The surface of Regulator of sigma D that this minibinder covered was built from helices. It had a largely nonpolar middle, formed by valines, a leucine, a phenylalanine and a histidine, and a rim rich in aspartate and glutamate.

Target sequence: MLERCKTAQERWGGVHDIIDRWLKQRQHLIESWVTLRDLEEYTQMDTPKIQHLCELLVDYVSVGHFNVYEQLALEAQEFKDDSALKLLNELMPEIDESTEVALEFNDKYDTQKHVSAQLEALPCSMKTLAVVMAERFQLEDRLIEELHEAHSEKSA

Starting binder sequence: DREDRFAAILFRLILKIFKRAKRESEDEREKVYEELKEYAKNLKKLARKVDDPELKEFADKLEELLDKGDFDALDKFLKKVFRYIFENQ

Predicted structure:
């Protein structure tokens, strides 16, 4: 019986597809944030857009924690890339802190009742979220690039 | 301390996703439950890697209740987890 063995390029291609879909979720999250930022005033009628941002935020960070970071760790182990594993371990505490900020935002705005209670604070809460998430995105991009470089070197 | 933070954010994420299912249409609810099943499988793998018995117990129970489709028991279970997190913060 002939068995197919996956090459490094074929395995990275599968990981690349997971990352591409995840980065599309990131794009939607950013677009939702921009849509809310561009409103001059917020009312209770904006609750669906605010809740949509909360949903995109939870979905993005959840795919990261439950899927992407684990997949990156598996690829680093498979390629015996100790630098990537060390980087992942170094960055995860800061990523975890950013997830706490995302959850705090979600707690403030995830229901109509909570939106009603926290609407005046929304501009400030959105600014805090943006700073924290932009830093998180940079950390995630460092992880992705480190593994991309490792796959390019090993494949050569 | 870091391990407590790590597990707590994972528990809170699952709770947020489940709460969304409770307020959605049946079609959207089914999508959320499929998502939760995938996360439970991955969480079991993660809990074994980090040797965290609380996370493993949570992941096992989450998967069991999702597989059975016993969503009233799942709701009760997640409410207990939320109270546990709140009391231990």
């Amino acid at each position: 019986m002939l068995e197919r063995c996956k090459t490094a390029q074929e395995r990275w291609g599968g990981v690349h597809d997971i990352i591409d879909r995840w980065l599309k979720q990131r794009q939607h999250l950013i677009e939702s944030w921009v849509t809310l930022r561009d409103l001059e005033e917020y009312t209770q009628m904006d609750t669906p857009k605010i809740q949509h941002l909360c949903e995109l935020l939870v979905d993005y960070v959840s795919v990261g924690h439950f899927n992407v970071y684990e997949q990156l760790a598996l690829e680093a182990q498979e390629f015996k890339d100790d630098s990537a594993l060390k980087l992942l371990n170094e960055l995860m505490p800061e990523i975890d802190e950013s997830t706490e900020v995302a959850l705090e935002f979600n707690d403030k705005y995830d229901t109509q009742k909570h939106v009603s209670a926290q609407l005046e604070a929304l501009p400030c809460s959105m600014k805090t979220l943006a700073v924290v998430m932009a830093e998180r995105f940079q950390l995630e991009d460092r992880l992705i690039e480190e593994l991309h470089e490792a796959h390019s070197e090993k494949s050569a | 301390d870091r391990e407590d933070r790590f597990a707590a954010i994972l528990f809170r994420l699952i709770l947020k996703i489940f709460k969304r299912a409770k307020r959605e249409s049946e079609d959207e609810r089914e999508k959320v439950y499929e998502e939760l099943k995938e996360y439970a499988k991955n969480l079991k793998k993660l809990a074994r890697k980090v040797d965290d018995p609380e996370l493993k117990e949570f992941a096992d129970k989450l998967e069991e209740l999702l597989d059975k489709g016993d969503f009233d028991a799942l709701d009760k279970f997640l409410k207990k987890v939320f109270r546990y997190i709140f009391e231990n913060q």

The binder's first helix lay along this surface, while its second reached the target's Phe66 and Glu70. All structures and binding effects here came from computation, so they are plausible estimates, not measurements.

The first step, R12Q+R20L+K49R, came out far behind the starting design in the prediction. The binder's Arg12 and Arg20 had formed salt bridges with the target's Asp107 and Asp59, and Lys49 with Glu70. The variant could not be placed reliably on the target, plausibly because it gave up two positive charges facing an acidic rim.

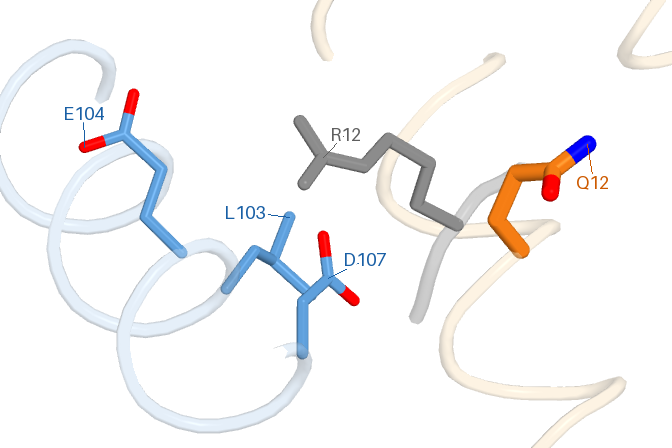
R12Q, with the variant overlaid on the earlier pose, showing the old side chain in gray, the new one in orange and the target's Leu103, Glu104 and Asp107 in blue. Dashes in these pictures mark polar contacts in a single prediction; the text goes by what most predictions agree on, which may be fewer bonds.

With D4E+V50I, predicted binding was essentially unchanged, and the starting design was kept. Both mutations were conservative, and neither position made lasting contact with the target before or after.

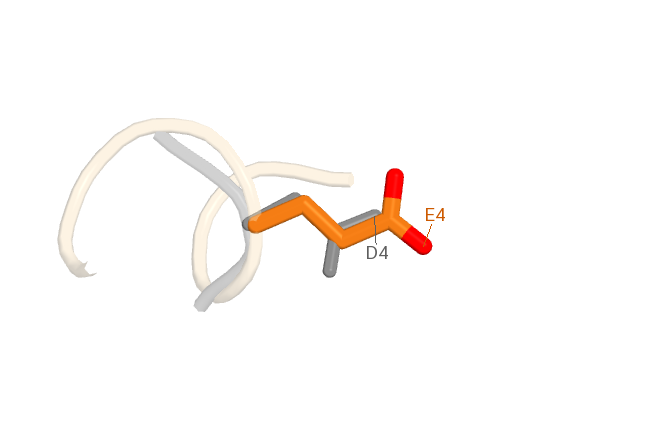
D4E, with no target residue near enough to draw.

F6T+L10M+K16R reduced predicted binding. In the binder's first helix, Thr6 gained a hydrogen bond to the target's Asp96, but Met10 kept Phe66 while losing His65, and Arg16 lost lysine's contacts with Leu103 and Asp110. Those losses may have outweighed the new bond.

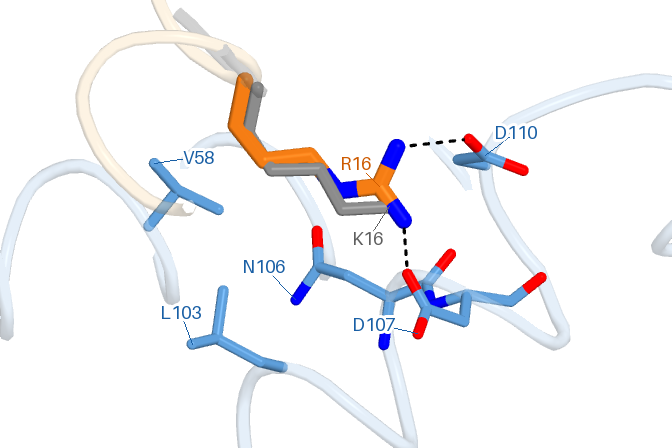
K16R beside the target's Val58, Leu103, Asn106, Asp107 and Asp110.

R2L+A8R+L10M came out ahead in the prediction and became the best design so far. The binder's Arg8 reached the target's Glu100, forming a salt bridge where alanine had made no lasting contact. Met10 this time lay against both His65 and Phe66, as leucine had, while Leu2 only grazed Pro93, where arginine had rested. The new charge pair was a plausible benefit, although no mutation was tested alone.

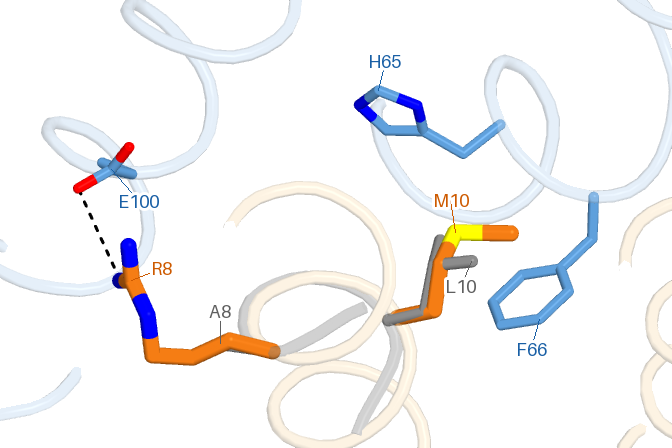
L10M and A8R with the target's His65, Phe66 and Glu100.

Predicted binding fell sharply with R5Y+K16R+L46A. The binder's Tyr5 offered the target's Glu100 a hydrogen bond in place of a salt bridge, and lost the bond to the Pro93 backbone. Arg16 again missed Asp110, and Ala46, in the second helix, no longer reached Glu70. The cost may have been spread over several sites.

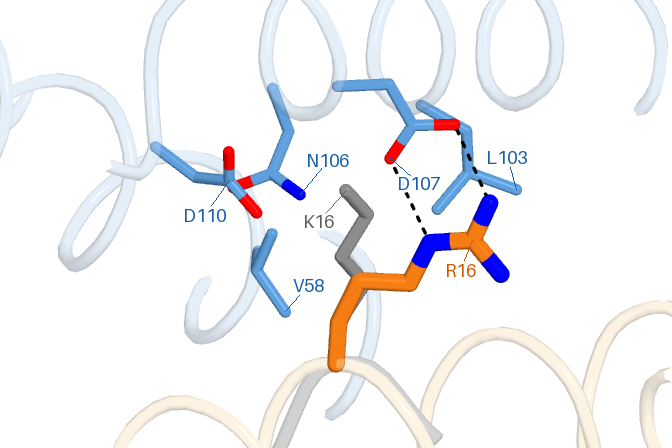
K16R among the target's Val58, Leu103, Asn106, Asp107 and Asp110.

L2D+M10I+L13V also landed far behind in the prediction. The binder's Leu13 had nestled among the target's Val61, His65, Phe66, Thr99 and Leu103, whereas the shorter valine touched just Ser62 and Leu103. Ile10 preserved methionine's contacts. An underfilled center seemed the likeliest cause, though Asp2 also brought negative charge toward the acidic rim.

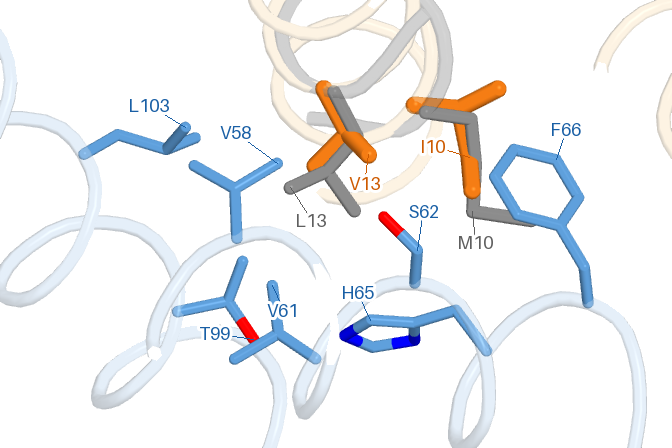
L13V and M10I facing the target's Val58, Val61, Ser62, His65, Phe66, Thr99 and Leu103.

The next step, I9K+L46Y, reduced predicted binding. The binder's Lys9 kept isoleucine's neighbors and added salt bridges to the target's Asp96 and Glu100, but Arg5 lost its hold on Glu100, and Tyr46 lost touch with Glu70. Lysine may simply have competed with Arg5 for a partner, while crowding a charge into a spot suited to a nonpolar group.

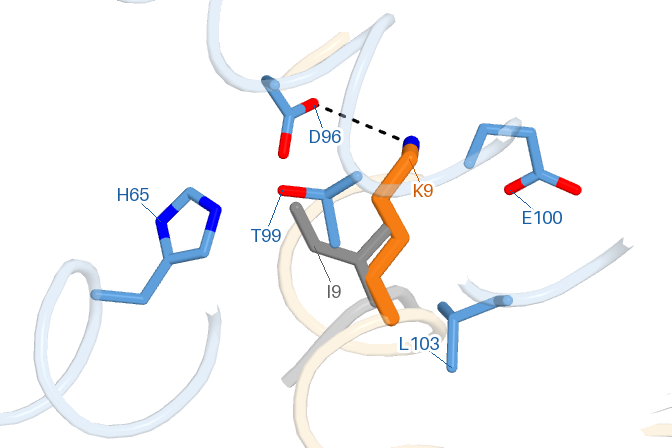
I9K with the target's His65, Asp96, Thr99, Glu100 and Leu103.

R23N+L46I+K49Y left predicted binding about level and was not carried forward. The binder's Ile46 rested against the target's Glu70 as leucine had, and Asn23 gave up only a glancing contact with Asp110. Tyr49 lost the salt bridge to Glu70, which suggested that this outlying pair was dispensable.

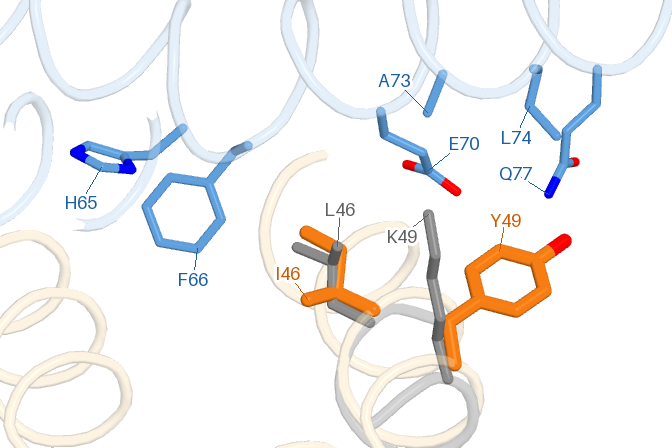
L46I and K49Y near the target's His65, Phe66, Glu70, Ala73, Leu74 and Gln77.

R5Q+F6V came out behind in the prediction. The binder's Val6 brushed the target's Asp96 much as phenylalanine had. Gln5 retained only a hydrogen bond to Glu100, and Arg8 lost its salt bridge there too. As with tyrosine, a neutral residue at position 5 seemed a poor substitute for arginine.

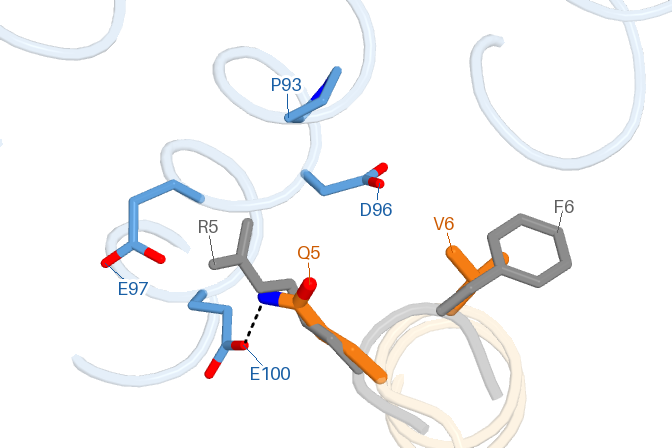
R5Q and F6V beside the target's Pro93, Asp96, Glu97 and Glu100.

A large drop in predicted binding followed R23F+L43Y. The binder's Tyr43 still met the target's Phe66, and Phe23 lost only a faint touch on Asp110. Farther away, Arg5 and Arg8 loosened their contact with Glu100. The bulkier tyrosine might have disturbed the binder's helix packing, but the contacts did not explain so large a fall.

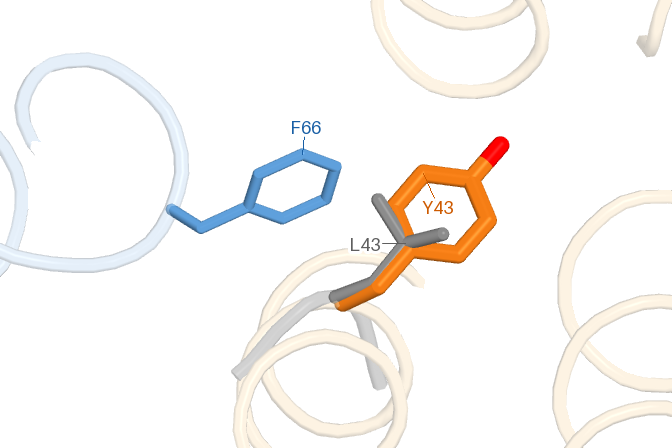
L43Y next to the target's Phe66.

For L46F+K49L, predicted binding was reduced. The binder's Phe46 only skimmed the target's Glu70, and Leu49 traded its predecessor's salt bridge for a slight touch on Gln77. Leu43 also lost Phe66, and Arg8 lost Glu100. Since removing Lys49 had been tolerated earlier, the aromatic ring at position 46 was the stronger suspect.

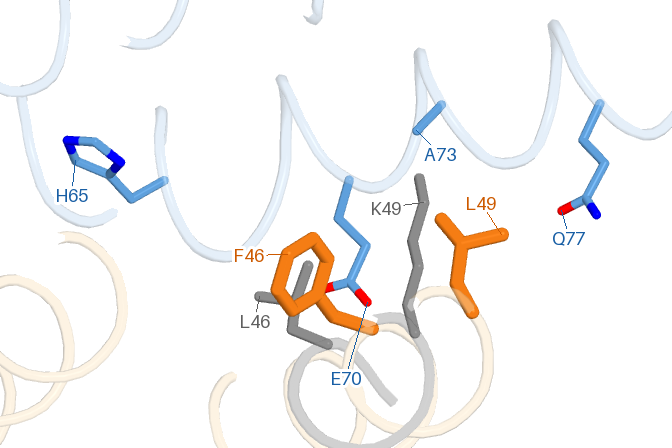
K49L and L46F with the target's His65, Glu70, Ala73 and Gln77.

L2R+Y39N fell behind in the prediction, despite some new contacts elsewhere. The binder's restored Arg2 settled against the target's Pro93. In the second helix, Tyr39 had spanned Ser62 and Phe66, while the small, polar asparagine reached only Phe66. The ring's broader cover may have been what was missed.

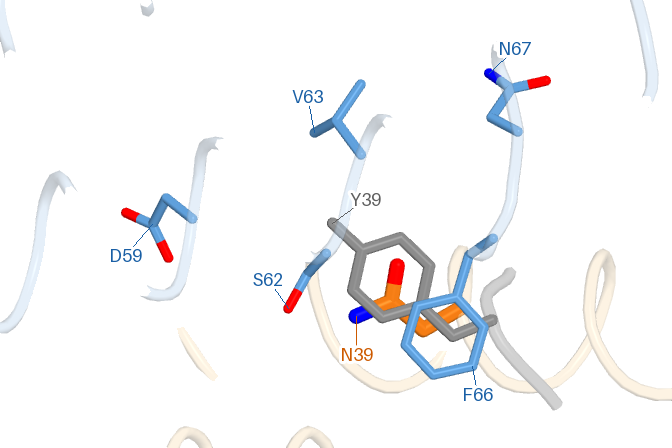
Y39N near the target's Asp59, Ser62, Val63, Phe66 and Asn67.

L2Q+F6T improved predicted binding, giving a new best design so far. Two nonpolar binder residues that had merely grazed the target's Asp96 became hydrogen bond donors to it, and Gln2 also rested on Pro93. Elsewhere, Ile9 reached His65 and Lys45 paired with Glu70, while Arg8's bridge to Glu100 disappeared. Polar partners probably suited the carboxylate better, though Thr6 had also appeared in a losing combination and could not be credited alone.

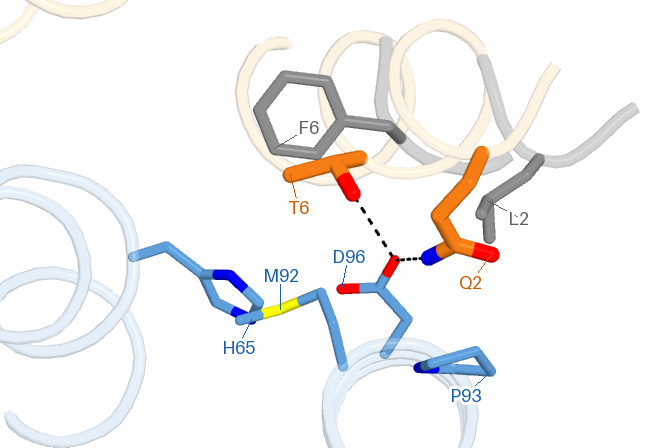
L2Q and F6T with the target's His65, Met92, Pro93 and Asp96.

I9V+R12E+R20E came out far behind that design in the prediction, with no dependable bound arrangement. Valine shortened the binder side chain that had touched the target's His65, Asp96, Thr99 and Glu100. The glutamates put negative charges where arginines had paired with Asp107 and Asp59, so repulsion was a likely contributor.

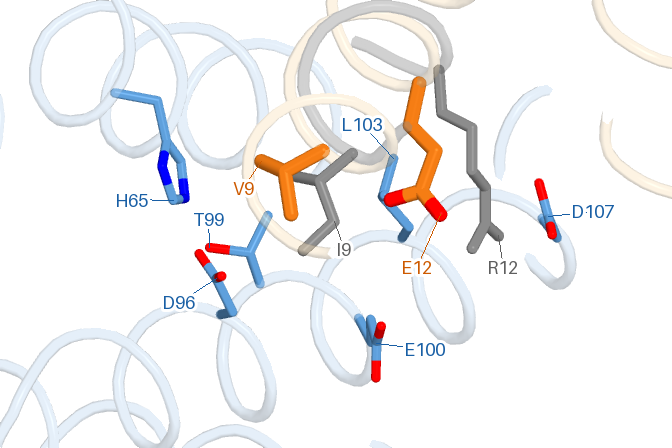
I9V and R12E, overlaid on the earlier pose, with the target's His65, Asp96, Thr99, Glu100, Leu103 and Asp107.

Predicted binding held steady with K16R+K68A, which was not kept. The binder's Arg16 retained the target's Val58, Leu103, Asn106 and Asp107, moved its hydrogen bond from Asn106 to the Leu103 backbone, and lost Asp110. Position 68, in the third helix, stayed clear of the target. This suggested that K16R alone did not account for the earlier setbacks.

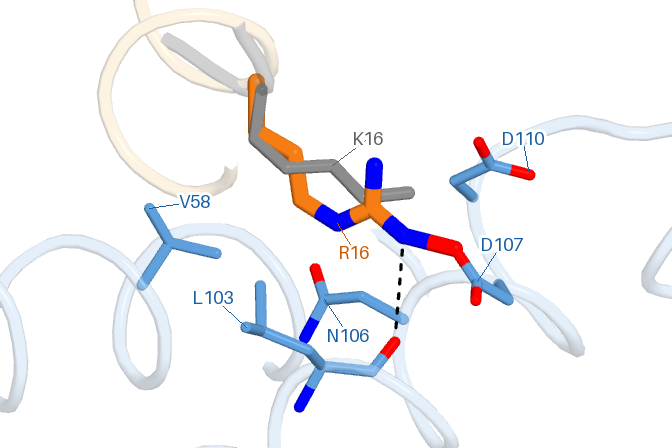
K16R against the target's Val58, Leu103, Asn106, Asp107 and Asp110.

E26P+G69Q made no appreciable difference to predicted binding and was also set aside. Neither binder position, one in the second helix and one in a loop, had steady contact with the target in either form.

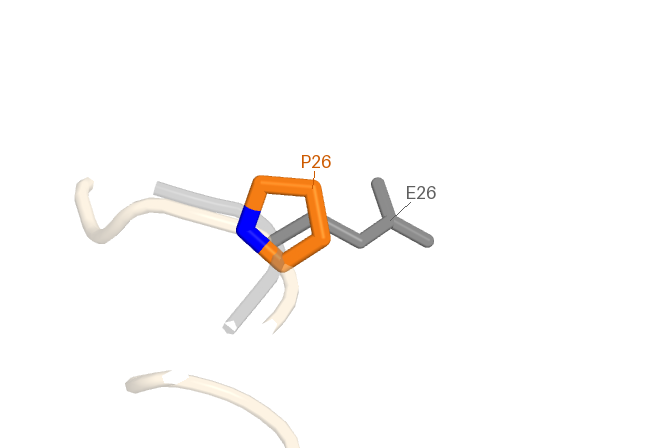
E26P, with no target residue close enough to show.

The best design overall carried R2Q+F6T+A8R+L10M. It came out far ahead of the start in the prediction, with a confidently modelled interface.

Final binder sequence: DQEDRTARIMFRLILKIFKRAKRESEDEREKVYEELKEYAKNLKKLARKVDDPELKEFADKLEELLDKGDFDALDKFLKKVFRYIFENQ

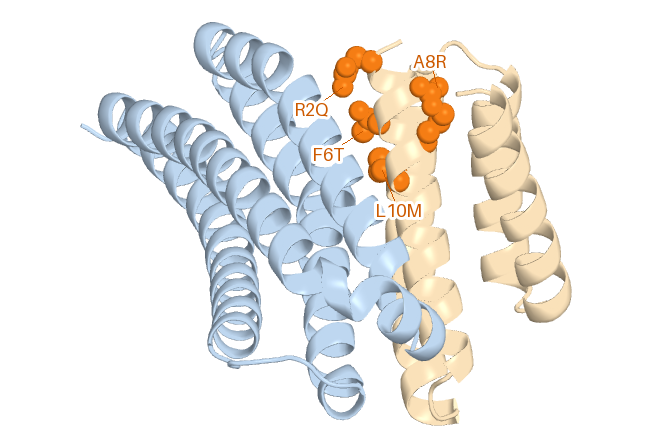
The final complex, with the target in pale blue, the binder in pale orange and side chains that differ from the start as orange spheres.

Taken together, the predictions favored a first helix that filled the target's middle with nonpolar side chains: Ile9, Met10, Leu13, Ile14 and Ile17, covering Val58, Val61, His65, Phe66, Thr99 and Leu103. The second helix helped cover Phe66 with Tyr39 and Asn42. Around that center, the favored pattern was positive charge at binder positions 5, 12, 16 and 20, facing the target's Glu100, Asp107, Asp110 and Asp59, plus neutral hydrogen bond donors at positions 2 and 6 for Asp96.

The changes to avoid, judging from combined mutations, were neutralizing or reversing the arginines at binder positions 5, 12 and 20, shrinking Leu13 or Tyr39, placing a charge at position 9, and putting aromatic rings at 43 or 46. The predictions preferred a medium-sized aliphatic residue at 46, and did not reliably reward extra salt bridges.